# Reading a Nanobody Interface, One Mutant at a Time

D29 is the residue to find first on this target. It is an acidic side chain in the loop G26 to K30, beside the small residues A27 and G28, and a binder can offer it a positive charge. Close by lies an oilier surface, built from L33, L52, M53, A81 and L83, with K34 at its edge. Further along, E50, R56, R60 and E85 add charges of both signs.

The target is a Crp/Fnr family transcriptional regulator from a Hyphomicrobiaceae bacterium, possibly one domain of it. The binder is a nanobody. Nothing here was measured in a laboratory: structures and binding effects alike are computational predictions.

Target sequence: MNSNTQARFDILTYAAARHLPRITIGAGDKLFLKGETADAMYVVVSGTIEVLMFGRILERVGRGGIVGEMALIDGDARCAAALTECDTEVIAIARDTFLDMVREEPKLALAVLHVMAQRLRAATKAAASARHDCDHMEKS

Starting nanobody: EVQLVESGGGLVQTGDSLRLSCAASGSNIDDYSVAWFRQAPGKQRELVARVFVDGDTRYADFAKVRFTISRDTAKQTVYLQMSSLRPEDTAVYYCAVFDESYHYWGQGTQVTVSS

Here is the predicted structure of the unmutated complex.
């Protein structure tokens, strides 16, 4: 069923090979909330993370997906929450580690840009159709 | 800060119905998105159902047919109506507030279903 995942850069395999910190989160708990200081982005090893903004689930992120990339890149507080649907394990990637990883493998940057583009489109639709706010989202 | 109080648990027989309640101490639970989770002995905690502040609901697959989550705004209470209970539904049931800014758990209420 998931044959298309092999055509993309495999962020999870690349991150796992670097022996980075892993975090386990129980079902129904948080990875982070809106307004928290960002210290890392995360790659999902197992489980499911729900990205919440303005009372809506914008995305459900499973194995191989990433969360928390925006606040890591721009240095601002988290603009959304990441909550777990089920028991979830993630790999944490700090900003400096992310830069080293991109220098070693530039395809990582394209993979992250693709995710950001998809999320920008989702946030643009939400802003156009509803009266919702995010502290640092003032466009579209 | 937000204290959640669950009630309505107890011992019932296979096939019975039971309604769990969740209310917030000192505030209005209707201001929050609410979820029910359960944890059986020796098992991982699992989602049962959610109701968002806008009234939208979501269910785990096992709960879609037999369980209903709802709000009673007049009583400022969130309910989990459970029907056709089975021994495998035996667990501690927890309510939780969840949204982008807040996350709190209740203390839990025991549900025991005898065969």
């Amino acid at each position: 069923m998931n044959s298309n995942t092999q055509a993309r850069f495999d962020i999870l395999t690349y991150a796992a090979a670097r022996h980075l910190p892993r975090i386990t989160i129980g079902a129904g708990d948080k990875l982070f909330l809106k307004g928290e200081t960002a210290d890392a982005m995360y790659v999902v090893v197992s489980g499911t993370i729900e990205v919440l903004m303005f009372g809506r689930i914008l995305e459900r992120v499973g194995r191989g997906g990433i969360v928390g990339e925006m606040a890591l890149i721009d240095g601002d507080a988290r603009c959304a929450a990441a909550l777990t649907e089920c028991d979830t394990e993630v790999i944490a990637i700090a900003r400096d580690t992310f830069l080293d990883m991109v220098r070693e493998e530039p395809k990582l940057a394209l993979a992250v840009l693709h995710v950001m583009a998809q999320r920008l489109r989702a946030a643009t639709k939400a802003a156009a159709s509803a009266r919702h706010d995010c502290d640092h989202m003032e466009k579209s | 800060e937000v204290q959640l109080v669950e009630s309505g648990g107890g011992l019932v027989q296979t096939g019975d119905s039971l309604r769990l309640s969740c209310a917030a101490s000192g505030s209005n639970i209707d201001d929050y998105s609410v979820a029910w989770f359960r944890q059986a002995p020796g098992k991982q905690r699992e989602l049962v159902a959610r109701v968002f502040v806008d009234g939208d609901t979501r269910y785990a697959d096992f709960a879609k047919v037999r369980f209903t989550i709802s709000r009673d705004t007049a009583k400022q209470t969130v309910y989990l109506q459970m029907s056709s209970l089975r021994p495998e539904d035996t667990a501690v049931y927890y309510c939780a507030v969840f949204d982008e800014s807040y996350h709190y758990w209740g203390q839990g209420t025991q549900v025991t279903v005898s065969s």

Residues are numbered sequentially along each chain shown. In the starting model, the binder's R45 forms a salt bridge with target D29, and W105 hydrogen-bonds to it. F37 rests on A27 and G28, Q44 hydrogen-bonds to D87, R50 pairs with E50, and F52 covers I57. The third binding loop (CDR3) supplies F98, E100 and H103. This design is the first incumbent, and each mutant below is compared with the incumbent of its moment.

## 1. Y to P at position 102

Problem: Y102 sits late in CDR3 and only grazes target L33. The mutant puts proline there. What happens to a residue with so little contact to lose?

Solution: Predicted binding is greatly reduced, and the incumbent stays. The model offers no reliable pose, so no new contacts can be read. The slight touch on L33 doesn't explain so large a drop; proline's rigid backbone may disturb the loop itself.

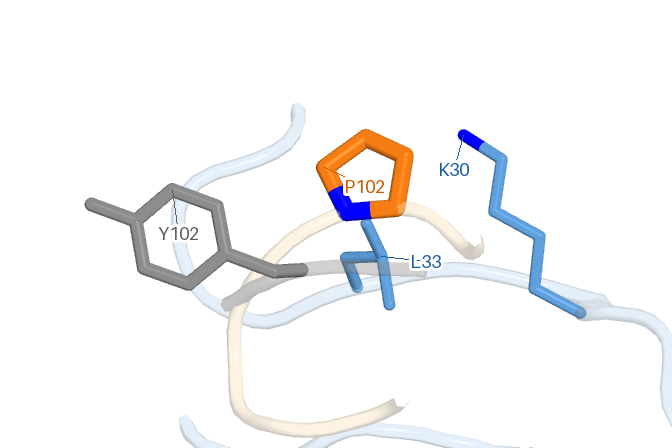
Y to P at position 102, laid onto the earlier design's pose, near target K30 and L33 (old side chain gray, new one orange, target residues blue). In every panel, a dashed line is a polar contact in that particular model; only those that persist from model to model count as bonds in the text.

## 2. E to Y at position 100

Problem: E100, in the middle of CDR3, pairs backbone to backbone with target K34 and lies against K34 and M53. Its side chain also hydrogen-bonds to the backbone of F54. Can tyrosine, larger and uncharged, take over?

Solution: The mutant scores far below the incumbent, which is kept. Its placement is too uncertain to list contacts. A likely reason is the loss of the acidic group, which suits both K34's positive charge and the bond to F54.

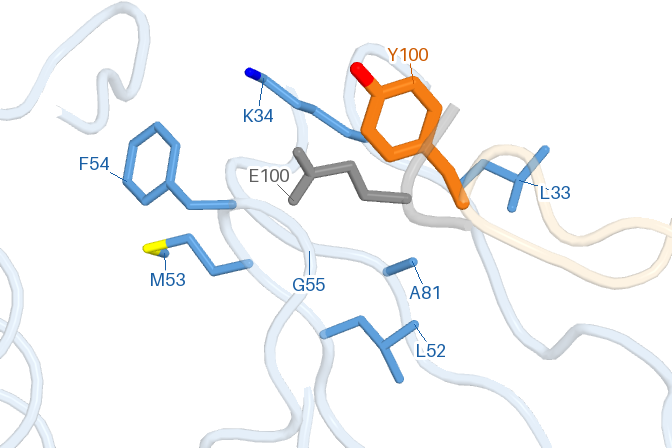
E to Y at position 100, laid onto the earlier design's pose, with target K34, M53 and F54 among the residues drawn.

## 3. F to G at position 98

Problem: F98, near the start of CDR3, lays its ring against target L52 and L83. Glycine has no side chain at all. How much does the ring matter?

Solution: A great deal, by this prediction: binding is strongly reduced and the substitution is dropped. No dependable pose remains. The probable cause is the missing hydrophobic bulk over two leucines.

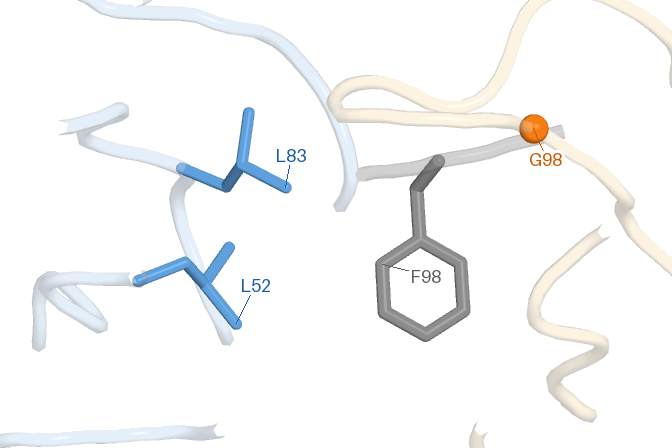
F to G at position 98, beside target L52 and L83.

## 4. F to D at position 98

Problem: The same ring over L52 and L83 is now exchanged for aspartate, which has a side chain, but a short and charged one. Is filling some of the space enough?

Solution: Predicted binding is again much reduced, and the incumbent still has F98. The model can't settle on a pose. A negative charge facing leucines is a poor match, which probably adds to the loss of the ring.

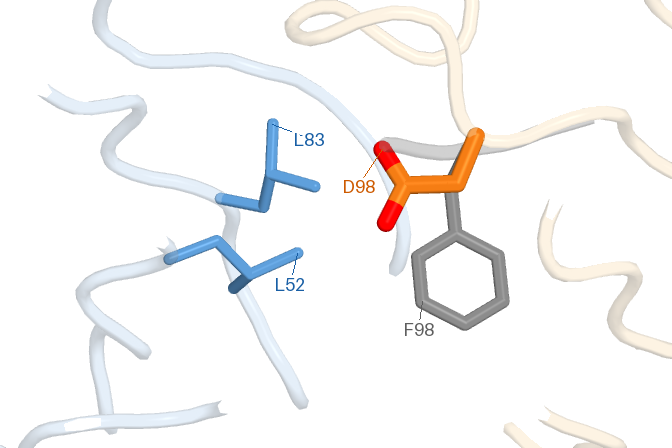
F to D at position 98, laid onto the earlier design's pose, beside target L52 and L83.

## 5. H to N at position 103

Problem: H103, near the end of CDR3, hydrogen-bonds through its side chain to the backbone of G28 and rests on D29. Asparagine is also polar and can hydrogen-bond, but it is smaller and has no ring. Does it serve as a stand-in?

Solution: It scores far below the incumbent, so H103 stays. With no trustworthy pose, the fate of the G28 bond is unknown. Perhaps the shorter side chain fails to fill histidine's place.

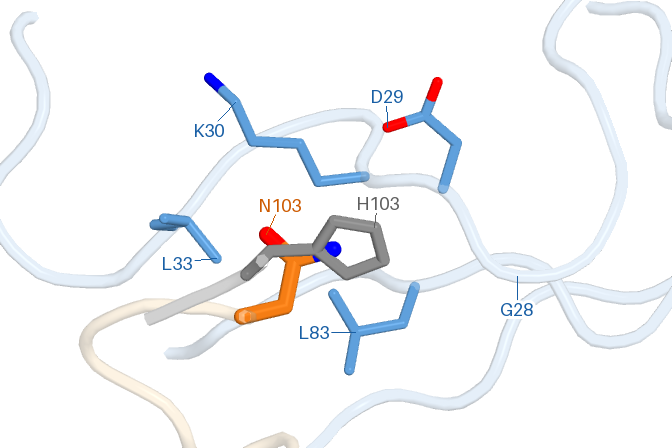
H to N at position 103, with target G28, D29 and K30 among the residues drawn.

## 6. E to W at position 100, with H to N at position 103

Problem: This mutant pairs two substitutions. E100 holds K34, M53 and the backbone of F54; H103 holds G28 and D29. Could a large tryptophan at 100 make up for asparagine at 103?

Solution: Predicted binding is greatly reduced, and neither substitution is carried forward. No clear pose emerges. H to N alone already fares this badly, so the pair shows only that tryptophan doesn't rescue it; its own effect remains hidden.

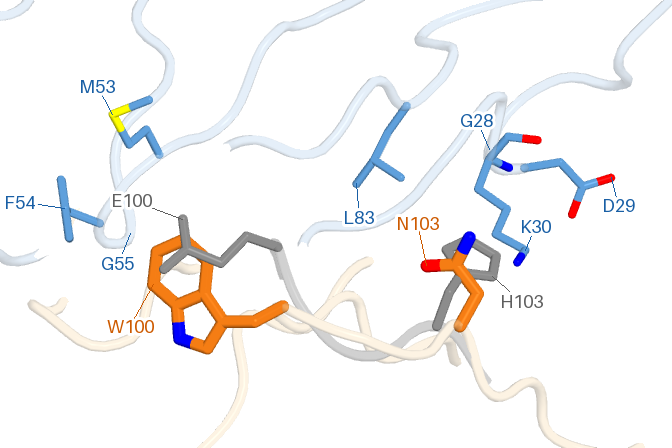
E to W at position 100 and H to N at position 103, laid onto the earlier design's pose, with target G28, D29, M53 and F54 among the residues drawn.

## 7. D to N at position 99

Problem: D99 lies between F98 and E100 and lightly touches target L33, L52, A81 and L83. Asparagine is nearly the same size but carries no charge. Does so small a change register?

Solution: Predicted binding is improved, and N99 joins the incumbent. The new side chain still only brushes L33, L52 and A81, so contacts alone don't account for the gain. A plausible reason is that a full negative charge sits poorly among such apolar neighbors.

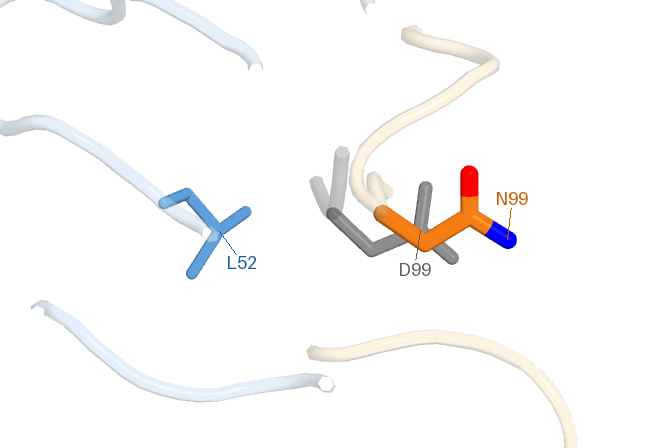
D to N at position 99, beside target L52.

## 8. N to I at position 99

Problem: N99 touches L33, L52 and A81, all apolar. Isoleucine is apolar too. Does going further in that direction help?

Solution: The mutant falls far below the incumbent, and N99 remains. The pose is unreliable, and the old contacts, slight as they are, don't explain the drop. Removing a charge here is evidently not the same as adding grease.

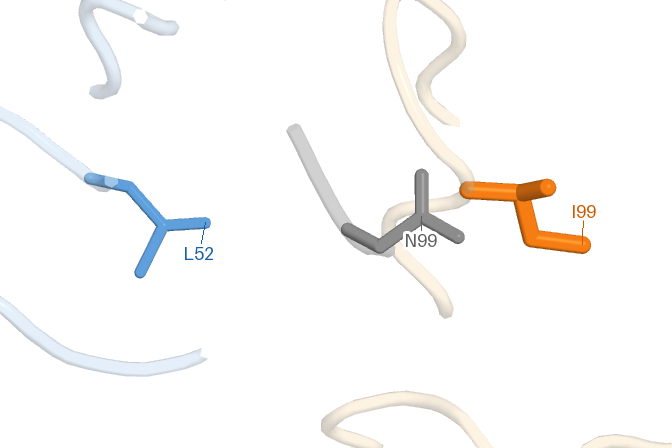
N to I at position 99, laid onto the earlier design's pose, beside target L52.

## 9. N to Y at position 99, with E to D at position 100

Problem: Two neighbors change together. N99 makes only light contacts, while E100 pairs with K34, covers L52, M53 and F54, and reaches the backbone of F54 and G55. Tyrosine is much bulkier than asparagine; aspartate is one carbon shorter than glutamate. Can the loop take both?

Solution: Predicted binding is much reduced, and both substitutions are discarded. No firm pose is available to show which contacts survive. Tyrosine's bulk is a possible cause, but this mutant can't separate the two changes.

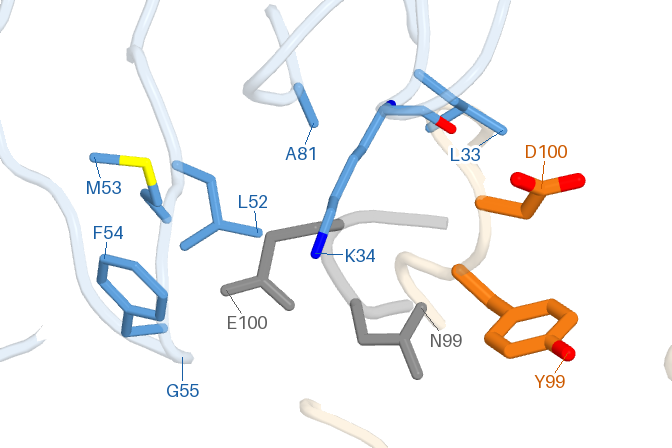
N to Y at position 99 and E to D at position 100, laid onto the earlier design's pose, with target L33, K34, L52 and F54 among the residues drawn.

## 10. Y to H at position 102

Problem: Position 102 returns, where Y102 skims L33. This time the newcomer is histidine, a smaller ring with more polar character. How sensitive is the site?

Solution: Predicted binding is unchanged, so the incumbent keeps Y102. H102 skims L33 just as tyrosine does. With so little contact on either side, the choice between these two rings probably matters little.

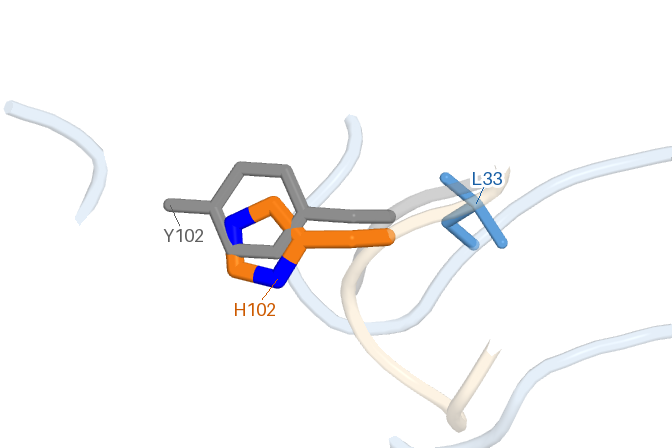
Y to H at position 102, beside target L33.

## 11. F to W at position 98, with E to K at position 100

Problem: F98 covers L52 and L83; E100 contacts K34, L52, M53 and F54 and hydrogen-bonds to the backbone of F54 and G55. Tryptophan keeps an aromatic ring at 98, while lysine reverses the charge at 100. What does the combination do?

Solution: It scores far below the incumbent, and both residues revert. The pose is not dependable. Lysine would bring a positive charge toward K34, a likely problem, but tryptophan's share can't be judged from this pair.

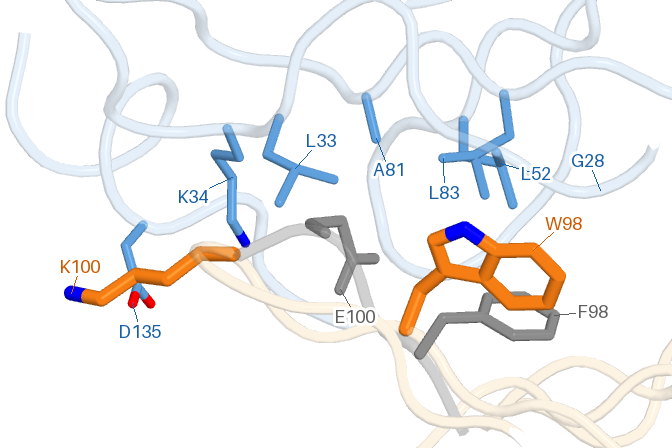
F to W at position 98 and E to K at position 100, with target K34, L52 and L83 among the residues drawn.

## 12. R to E at position 58, with S to Y at position 101

Problem: R58, in the second binding loop (CDR2), lies near target R60, a like charge, but also forms a salt bridge with E85. S101, in CDR3, just reaches L33 and K34. Glutamate reverses the charge at 58; tyrosine adds a large ring at 101. Is the trade worthwhile?

Solution: Predicted binding is improved, and E58 and Y101 both enter the incumbent. E58 now forms a salt bridge with R60, while Y101 lies against K34 and hydrogen-bonds to it. Opposite charges in place of like ones may help, as may the added contact at K34, but the two were never tested apart.

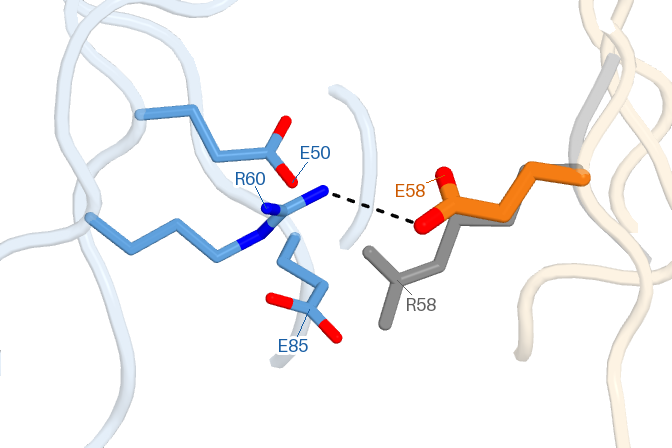
R to E at position 58, with target E50, R60 and E85.

## 13. E to Y at position 100

Problem: An earlier substitution is repeated in the new incumbent. E100 pairs with K34's backbone, touches K34 and M53, and hydrogen-bonds to the backbone of F54 and G55. Does tyrosine fare differently now that N99, E58 and Y101 are present?

Solution: Predicted binding is still greatly reduced, and E100 stays. This time the contacts can be read. Y100 keeps the backbone pairing and lies on K34 and A81, but loses M53 and the bonds to F54 and G55. Y101 loses its hydrogen bond to K34, and W105 no longer rests on D29, although H103 gains L83. The lost acidic group is the likeliest cause.

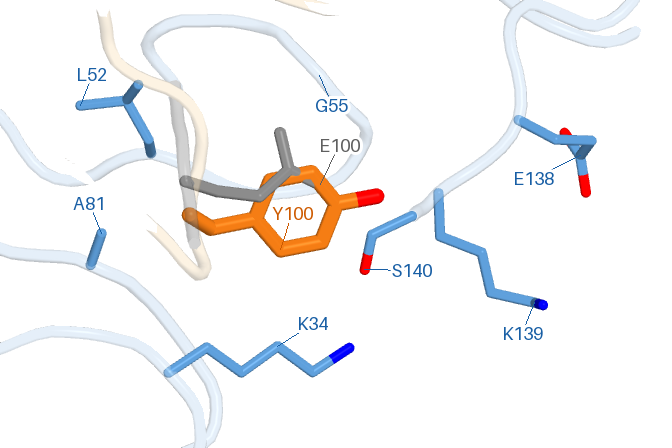
E to Y at position 100, with target K34, G55 and A81 among the residues drawn.

## 14. S to A at position 33, with E to D at position 100

Problem: S33, in the first binding loop (CDR1), slightly touches G55, and alanine removes its hydroxyl. At 100, aspartate keeps the acid on a shorter side chain. Which matters more, E100's length or its charge?

Solution: Predicted binding is unchanged, and the incumbent stands. A33 has no lasting target contact, but D100 keeps every listed contact of E100. Y101 loses its hydrogen bond to K34, with no visible cost. Retaining the acid probably explains why D100 is tolerated.

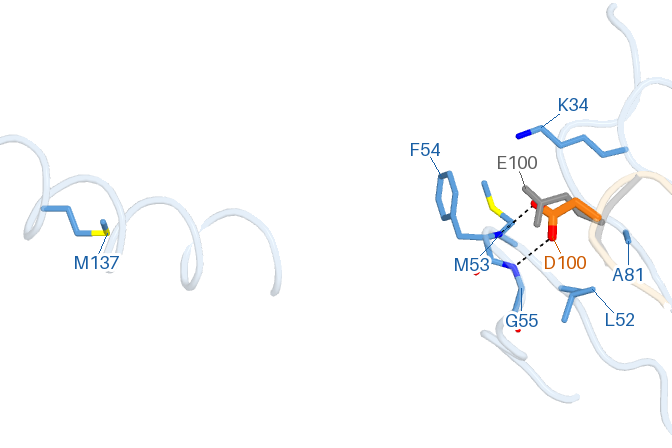
E to D at position 100, with target K34, M53, F54 and G55 among the residues drawn.

## 15. F to Y at position 98, with E to D at position 100

Problem: Tyrosine adds a hydroxyl to the ring that covers L52 and L83, while aspartate again shortens the acid beside K34. Do two conservative changes add up to something?

Solution: The mutant scores level with the incumbent, which is retained. Y98 still covers both leucines, and D100 repeats E100's contacts. Y101's hydrogen bond to K34 disappears again. The likely reason for the tie is that ring and acid are both preserved.

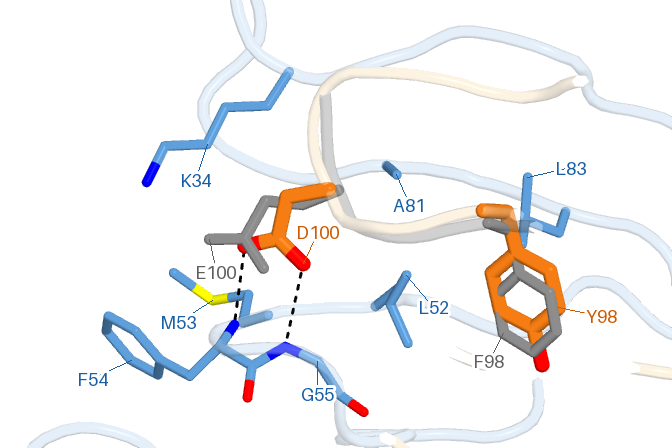
F to Y at position 98 and E to D at position 100, with target K34, L52, F54 and L83 among the residues drawn.

## 16. F to Y at position 98

Problem: Now the ring substitution stands alone, with E100 restored. Does tyrosine over L52 and L83 show an effect of its own?

Solution: Predicted binding is unchanged, and F98 stays. Y98 covers the same leucines, and H103 additionally touches K30 and L33, without a net gain. An aromatic ring seems to be what counts here, with or without the hydroxyl.

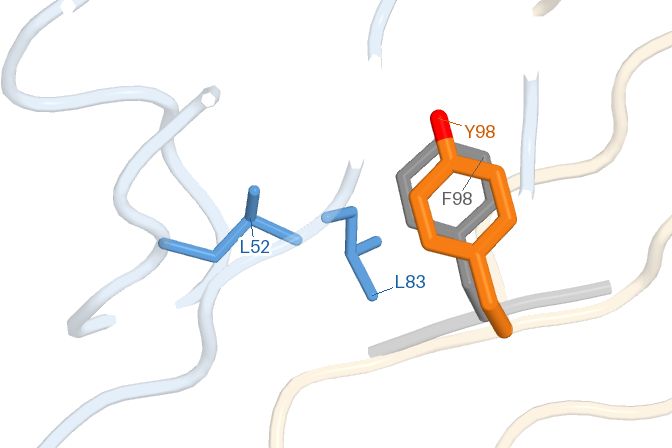
F to Y at position 98, beside target L52 and L83.

## 17. D to N at position 30, with E to D at position 100

Problem: D30, in CDR1, has no steady contact with the target, and asparagine removes its charge. Aspartate once more replaces E100, with its ties to K34, M53, F54 and G55. Does either change tip the balance?

Solution: Neither does: predicted binding is unchanged and the incumbent holds. N30 also stays clear of the target, D100 keeps E100's contacts, and H103 gains a touch on L33. A residue this remote has little direct influence to lose.

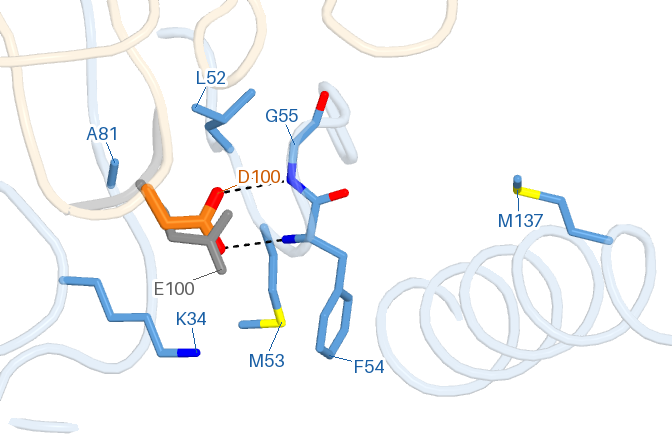
E to D at position 100, with target K34, M53, F54 and G55 among the residues drawn.

## The final design

The last incumbent differs from the start by three substitutions: D to N at 99, R to E at 58 and S to Y at 101. Its predicted binding is far better than the starting design's, and its modelled interface is confident.

Final nanobody: EVQLVESGGGLVQTGDSLRLSCAASGSNIDDYSVAWFRQAPGKQRELVARVFVDGDTEYADFAKVRFTISRDTAKQTVYLQMSSLRPEDTAVYYCAVFNEYYHYWGQGTQVTVSS

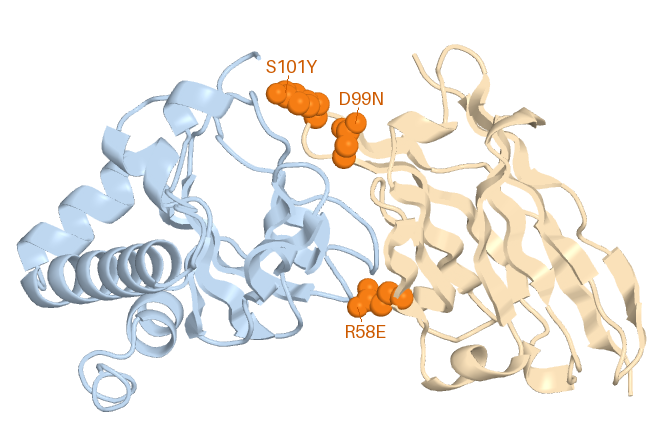
The whole final complex, with the target pale blue, the binder pale orange, and the side chains that differ from the start shown as orange spheres.

## What this target wants from a binder

The predictions favor an aromatic ring at position 98, over target L52 and L83. Phenylalanine and tyrosine serve equally, glycine and aspartate do not, and tryptophan was seen only beside a disruptive partner. Position 100 calls for an acid near K34, F54 and G55: glutamate and aspartate both hold, while tyrosine fails in two backgrounds. Tryptophan and lysine also appear in failed mutants there, though never alone.

Histidine is favored at 103, by G28 and D29, over asparagine. Position 99 prefers uncharged, polar asparagine to aspartate or isoleucine. Position 102 accepts tyrosine or histidine but not proline. Glutamate at 58, facing R60, and tyrosine at 101, on K34, are favored as a pair, with their separate shares unknown. Y101's hydrogen bond to K34 appears dispensable, since mutants without it can still match the incumbent.

Around this core, F37, Q44, R45, R50, F52 and W105 keep their places against A27, G28, D29, E50, I57 and D87. They were never varied, so their importance is inferred from contacts alone. The safest course the predictions suggest is to keep the ring at 98, the acid at 100 and the histidine at 103, and to avoid proline at 102 and grease at 99.